Researcher: The target is D-aminoacyl-tRNA deacylase from Geobacter metallireducens: MKAVIQRVSEARVVVDGEVVGAIERGILVLLGVEKGDAERDAAWLAEKVAGLRIFEDEAGKMNLSVREVTGGILAVSQFTLAGNCAKGRRPSFDTAAPPDEGKRLYGRFVDFMRETGIPTATGIFQADMKVHLVNDGPVTFILESPKATGG

The starting design is a 67-residue minibinder: RDYRIVQEISSEPWVDDGITYRRILAIVEYDGEEYLAIILIVRYPDGSTEELAILKRGNTTIILIRR

Where do they meet?

Modeller: Every structure and outcome here is computed, and none is measured. The binder's fifth strand pairs, backbone to backbone, with target Met129, Val131 and Leu133. Its other strands cover target Leu81, Ala82 and a loop bearing Arg90, Pro91 and Phe93. Each design is compared with the incumbent, the best so far.

Researcher: What do Leu64 to Lys and Arg66 to Glu do in the binder's fifth strand?

Modeller: They give a predicted loss. Leu64 rests against target Lys130, which Lys64 only grazes, and Glu66 sits beside target Asp128. Like charges may repel at both places.

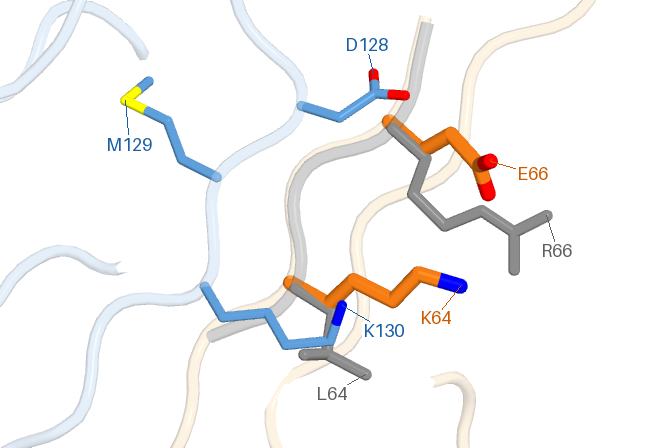
Arg66 to Glu and Leu64 to Lys, with old side chains gray, new ones orange, and target Asp128, Met129 and Lys130 blue. In every panel, a dashed line is a polar contact in that particular model; the discussion ignores those that don't recur across predictions.

Researcher: What about Arg23 to Thr, Tyr30 to Trp, Leu40 to Lys and Ile65 to Trp?

Modeller: Predicted affinity falls sharply. This design cannot be placed reliably, so its contacts are unknown. Ile65 originally fits against target Gln78 and Met129, and Leu40 against target Leu81, Cys85 and Pro91. Bulk at the first site or charge at the second could be disruptive.

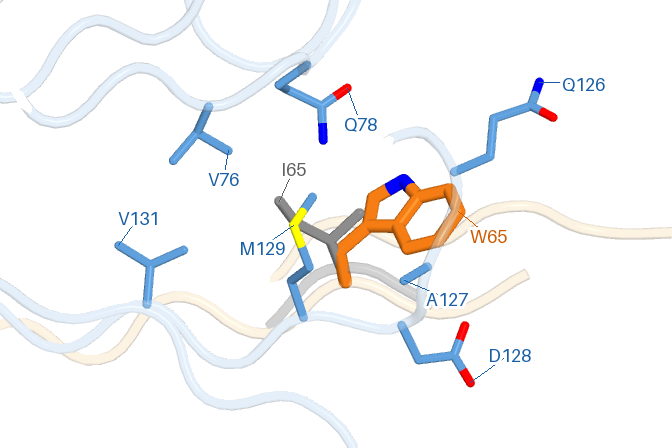
Ile65 to Trp, overlaid on the incumbent's pose, near target Gln78, Met129 and Val131.

Researcher: And Tyr21 to Phe, Leu40 to Asp, Leu52 to Phe and Ile62 to Val?

Modeller: This is a far poorer predicted binder, again without a dependable pose. Asp40 would bring charge to the nonpolar patch around target Leu81, and Phe52 might crowd it, but neither is tested alone.

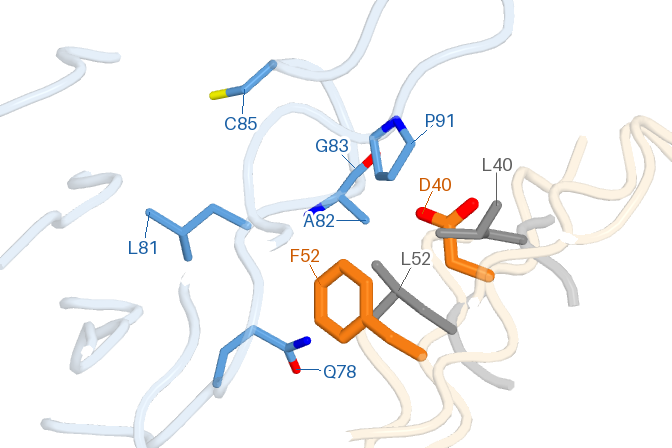
Leu52 to Phe and Leu40 to Asp, with target Leu81, Ala82, Cys85 and Pro91.

Researcher: How about Arg23 to Glu with Thr61 to Ile?

Modeller: Predicted binding is about the same. On the second strand, Glu23 loses arginine's hydrogen bond to the backbone of target Arg89. Ile61 keeps the strand pairing and trades a hydrogen bond to target Asn135 for packing. Neither lost bond appears essential.

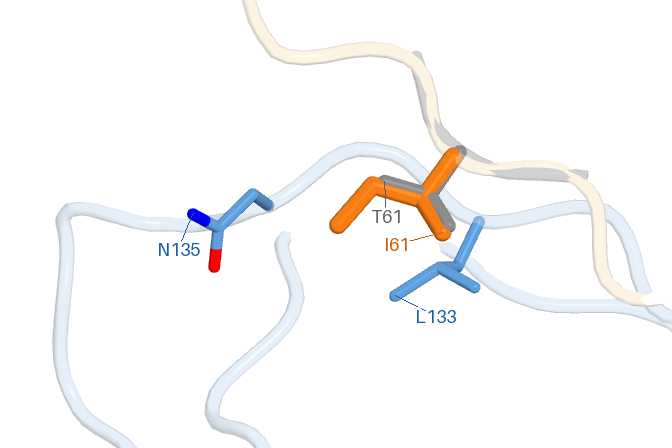
Thr61 to Ile, with target Leu133 and Asn135.

Researcher: What of Arg1 to Trp and Leu52 to Tyr?

Modeller: Predicted affinity holds level. Trp1 merely brushes target Met129 and Lys130. Tyr52, on the fourth strand, keeps target Leu81 and exchanges Ala82 for Phe93, perhaps an even trade of nonpolar surface.

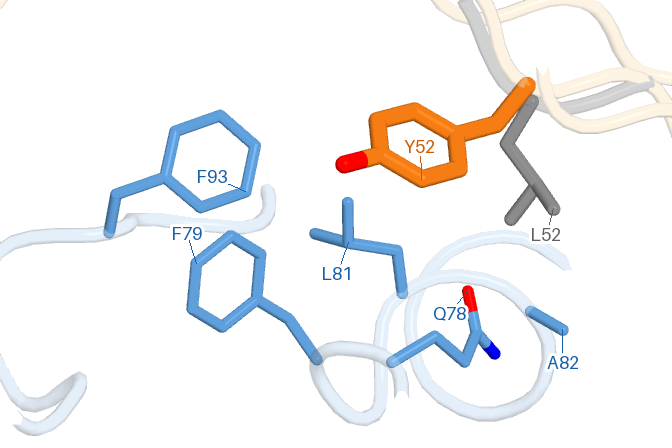
Leu52 to Tyr, with target Leu81, Ala82 and Phe93.

Researcher: And Glu50 to Gln with Arg66 to Lys?

Modeller: They bring a large predicted gain, and both enter the incumbent. The contacts do not explain it: Gln50 loses a faint touch on target Phe93, while Lys66 lies against target Asp128 as arginine does. Removing a charge near a nonpolar patch is one possibility.

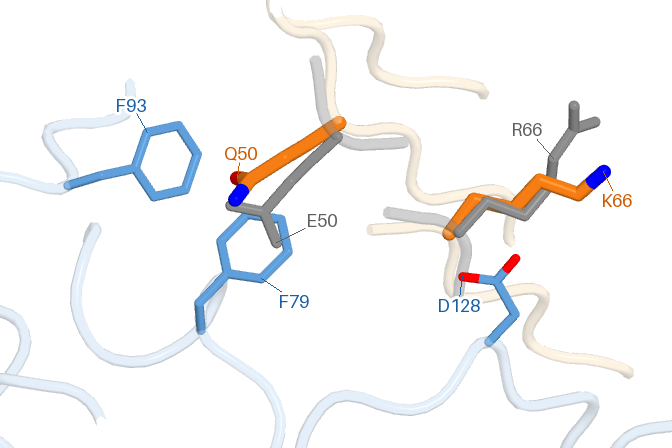
Glu50 to Gln and Arg66 to Lys, with target Phe79, Phe93 and Asp128.

Researcher: What happens with Trp14 to Gln and Thr61 to Leu?

Modeller: Expected binding hardly moves, so the incumbent stays. Gln14 gives up the first-strand tryptophan's contact with target Arg90 and Pro91. Leu61 still pairs with target Leu133 but lacks the hydroxyl that bonds to Asn135. Both losses seem tolerable here.

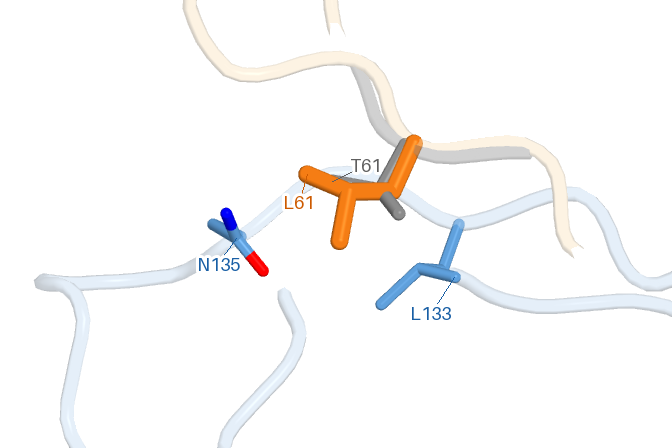
Thr61 to Leu, with target Leu133 and Asn135.

Researcher: And Pro13 to Val with Arg23 to Leu?

Modeller: The prediction is essentially unchanged. Position 13 has no lasting target contact either way, and Leu23 drops arginine's contact with target Gly88. Arg23 again looks dispensable.

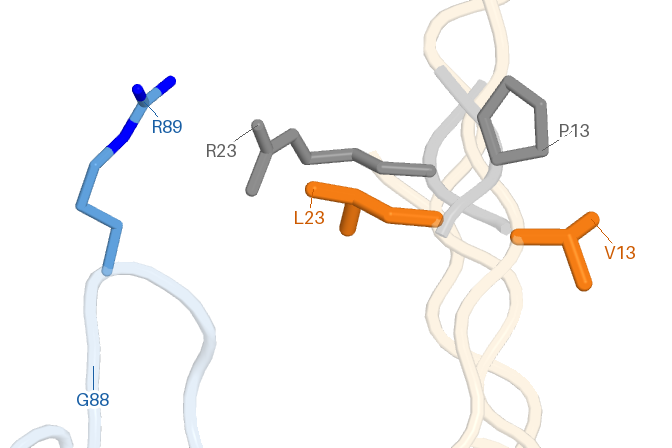
Arg23 to Leu and Pro13 to Val, with target Gly88 and Arg89.

Researcher: How do Leu40 to Ala and Arg67 to Asn fare?

Modeller: They are predicted to boost binding, and both are carried forward. At the binder's tip, Asn67 keeps arginine's contacts and adds hydrogen bonds to the backbone of target Gln126 and Ala127, a role that suits a short amide. On the third strand, Ala40 touches target Leu81 instead of Pro91, while binder Tyr21 gains a hydrogen bond to target Asn84. Either mutation could contribute.

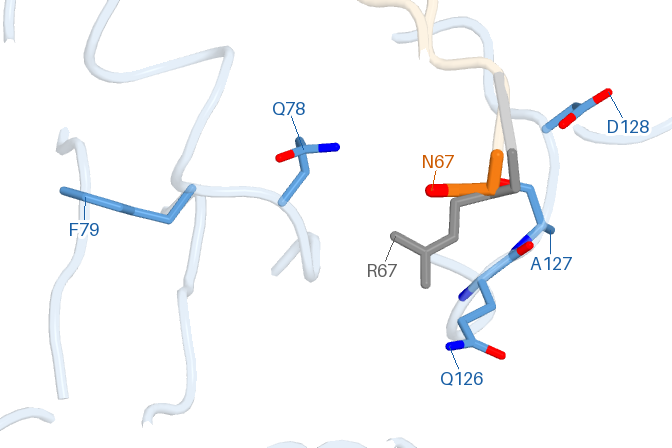
Arg67 to Asn, with target Gln126, Ala127 and Asp128.

Researcher: What about Trp14 to Tyr and Ile63 to Glu?

Modeller: The predicted loss is large. Tyr14 keeps target Arg90 but loses Pro91. Glu63 retains isoleucine's backbone pairing and neighbours, which puts a carboxylate against nonpolar target Val131 and Leu133. Since an earlier design tolerates losing Trp14, burying that charge is the likelier cause.

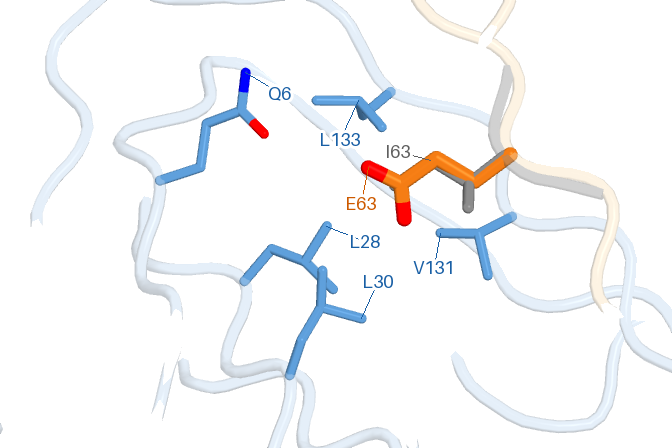
Ile63 to Glu, with target Leu28, Leu30, Val131 and Leu133.

Researcher: And Ala40 to Leu, Lys56 to Arg, Thr60 to Ile and Ile62 to Val?

Modeller: Predicted affinity rises, and all four join the incumbent. The restored Leu40 spans target Leu81 and Pro91. Val62 stays against target His132, which binder Tyr30 now touches and hydrogen-bonds to, perhaps because valine leaves room. Positions 56 and 60 make little or no contact before or after. No single mutation can take the credit.

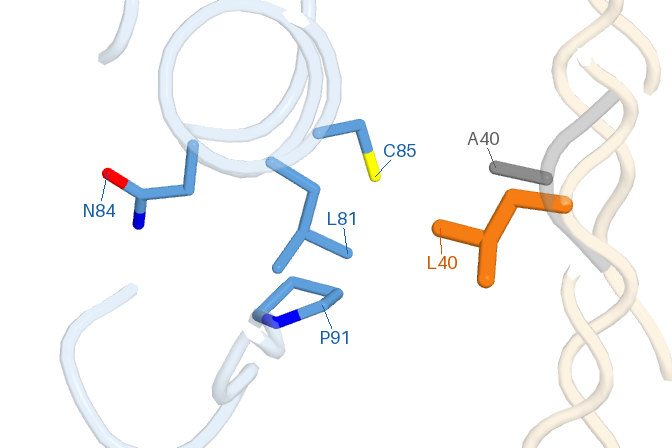
Ala40 to Leu, with target Leu81, Cys85 and Pro91.

Researcher: What do Arg23 to Gln and Leu64 to Val do?

Modeller: They are expected to hurt binding. Gln23 loses the bond to target Arg89's backbone. The shorter Val64 scarcely reaches target Lys130, and the incumbent's salt bridge from binder Asp2 to that lysine disappears. Glu and Leu are tolerated at 23, so suspicion falls on Val64.

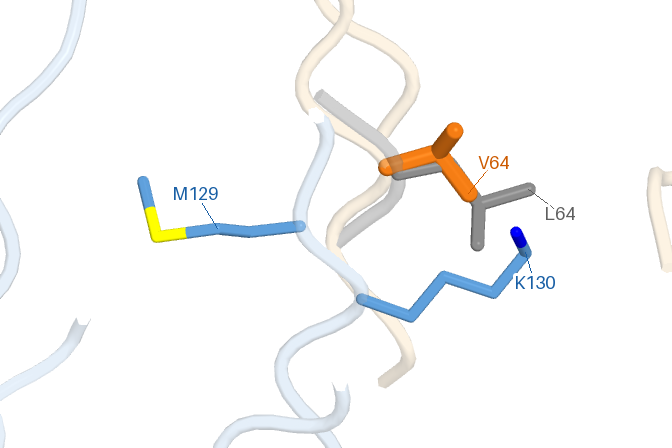
Leu64 to Val, with target Met129 and Lys130.

Researcher: How about Asp16 to Pro and Leu52 to Met?

Modeller: That makes a poorer predicted binder. Met52 shifts from target Ala82 to Gln78 and Thr80. Pro16 loses a slight contact with target Ser92, while binder Glu12 loses its salt bridge to target Arg90 and binder Trp14 its packing there. Proline, lacking a backbone NH, may distort the first strand.

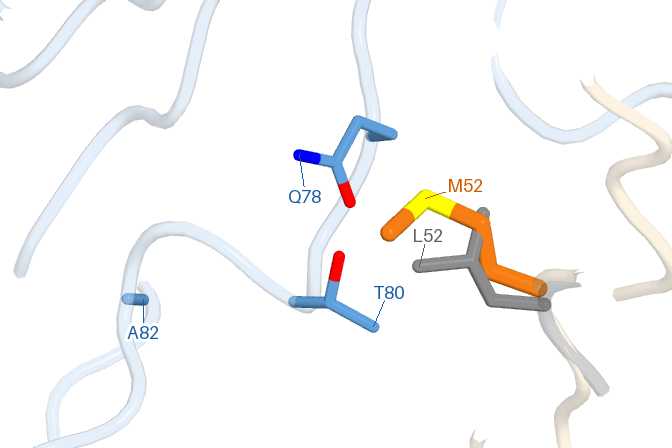
Leu52 to Met, with target Gln78, Thr80 and Ala82.

Researcher: And Trp14 to Met, Tyr30 to Asp, Leu40 to Tyr and Ile60 to Asn?

Modeller: Together they are predicted to diminish binding. Met14 lets go of target Arg90 and Pro91, and Tyr40 meets target Cys85 instead of Leu81 and Pro91. Asp30 leaves target His132 for a salt bridge with Lys130, which binder Asp2 loses. Asn60 remains peripheral. Reduced nonpolar coverage is a plausible cause.

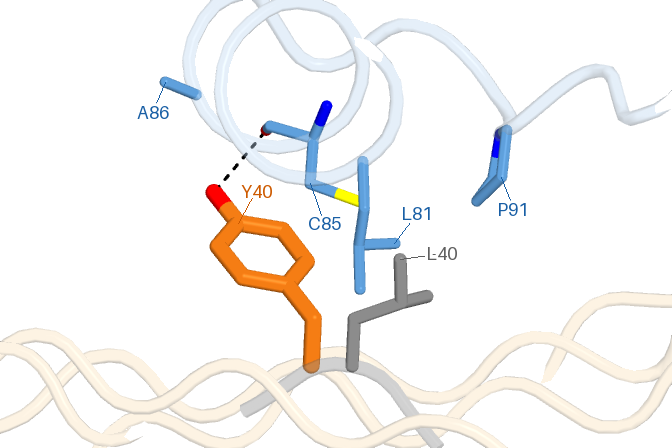
Leu40 to Tyr, with target Leu81, Cys85 and Pro91.

Researcher: What of Asp2 to Glu, Thr61 to Tyr, Val62 to Met and Lys66 to Tyr?

Modeller: Predicted affinity falls steeply. Glu2 preserves the salt bridge to target Lys130, but Tyr61 loses the hydrogen bond to target Asn135, and uncharged Tyr66 only skims target Asp128. Met62 still touches target His132, while binder Tyr30 loses it. Added bulk along the pairing strand may be responsible.

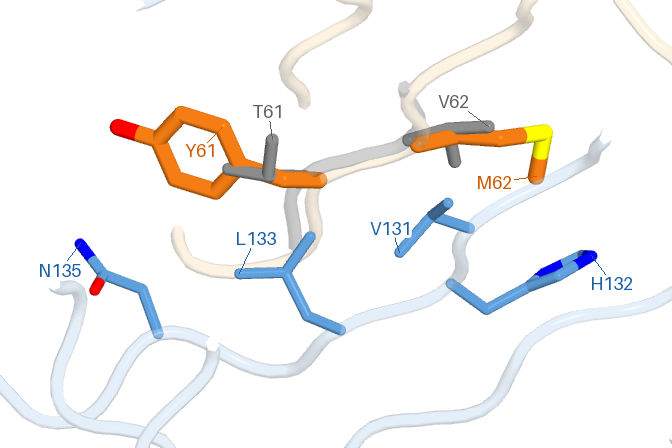
Thr61 to Tyr and Val62 to Met, with target His132, Leu133 and Asn135.

Researcher: And Glu12 to Asp with Lys66 to Arg?

Modeller: Predicted binding is much the same, and neither is kept. Asp12 maintains the salt bridge to target Arg90, and Arg66 the contact with target Asp128. This hints that Gln50 matters more than Lys66 in their earlier joint gain, though it is never isolated.

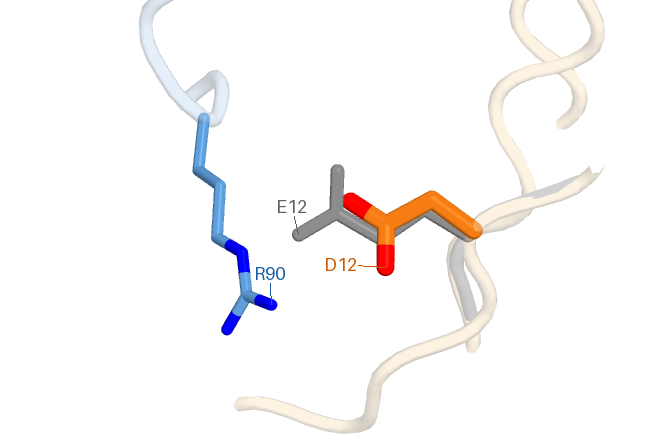
Glu12 to Asp, with target Arg90.

Researcher: What happens with Gln50 to Pro and Leu64 to Val?

Modeller: The result is a predicted loss. Val64 again gives up leucine's packing against target Lys130. Pro50 loses a marginal contact with target Phe93 and may strain the fourth strand. Binder Glu12's salt bridge also goes.

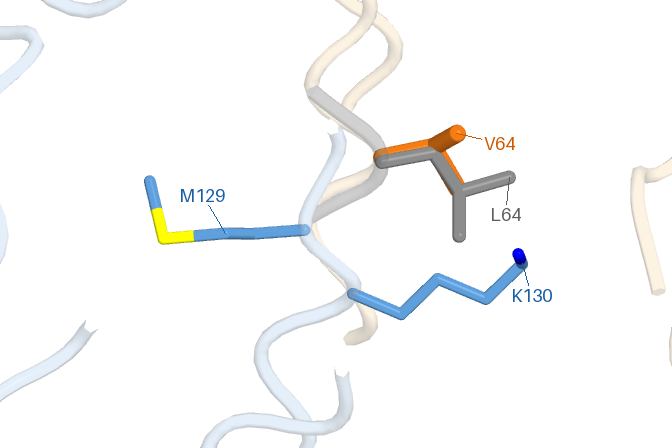
Leu64 to Val, beside target Met129 and Lys130.

Researcher: How about Leu40 to Asp, Tyr44 to Trp, Thr61 to Ser and Val62 to Glu?

Modeller: They are expected to hurt binding. Trp44 engages target Phe93 more fully, and Ser61 preserves threonine's contacts. However, Asp40 loses target Pro91 and sets a charge against Leu81. Glu62 hydrogen-bonds to target His132, but binder Tyr30 parts from it. These costs probably outweigh the additions.

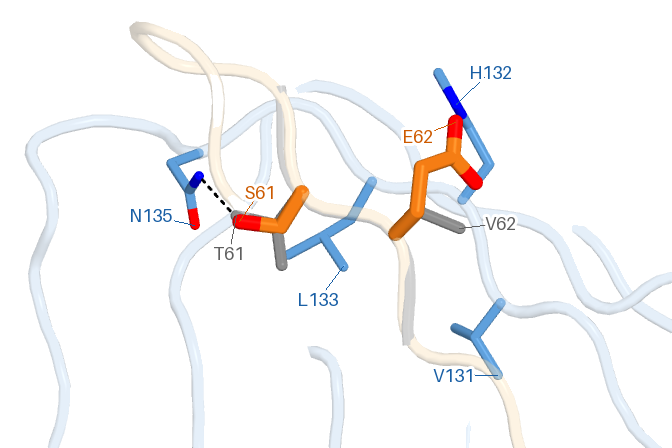
Thr61 to Ser and Val62 to Glu, with target His132, Leu133 and Asn135.

Researcher: Which design is best overall?

Modeller: The incumbent carrying Glu50 to Gln, Lys56 to Arg, Thr60 to Ile, Ile62 to Val, Arg66 to Lys and Arg67 to Asn is a far better predicted binder than the start.

Its sequence is: RDYRIVQEISSEPWVDDGITYRRILAIVEYDGEEYLAIILIVRYPDGSTQELAILRRGNITVILIKN

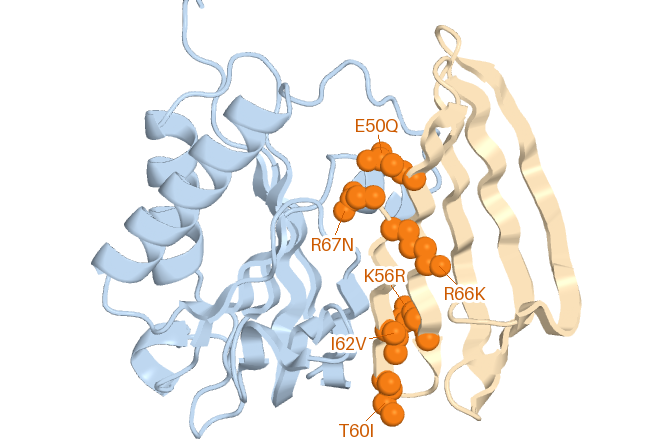
The final complex, with the target pale blue, the binder pale orange and side chains that differ from the start as orange spheres.

Researcher: So what does this target want from a binder?

Modeller: The predictions favor an edge strand paired with target Met129 through Leu133, bearing moderately sized nonpolar side chains at binder positions 62 to 65. The clearest cases are Ile63 against target Val131 and Leu133, and Leu64, long enough to reach target Lys130. Val62 and Tyr30 share target His132, while Asn67 offers an amide to the target's backbone.

On the neighbouring patch, the favored design covers target Leu81, Ala82, Pro91 and Phe93 with binder Tyr21, Leu40, Val42 and Leu52, and has neutral Gln50 nearby. Binder positions 14, 23 and 61 tolerate some substitution.

Because the mutations come in groups, the cautions are inferences: avoid charge at 40 and 63, a shorter or positive residue at 64, an acid beside target Asp128, bulky aromatics along the pairing strand, and new prolines within strands.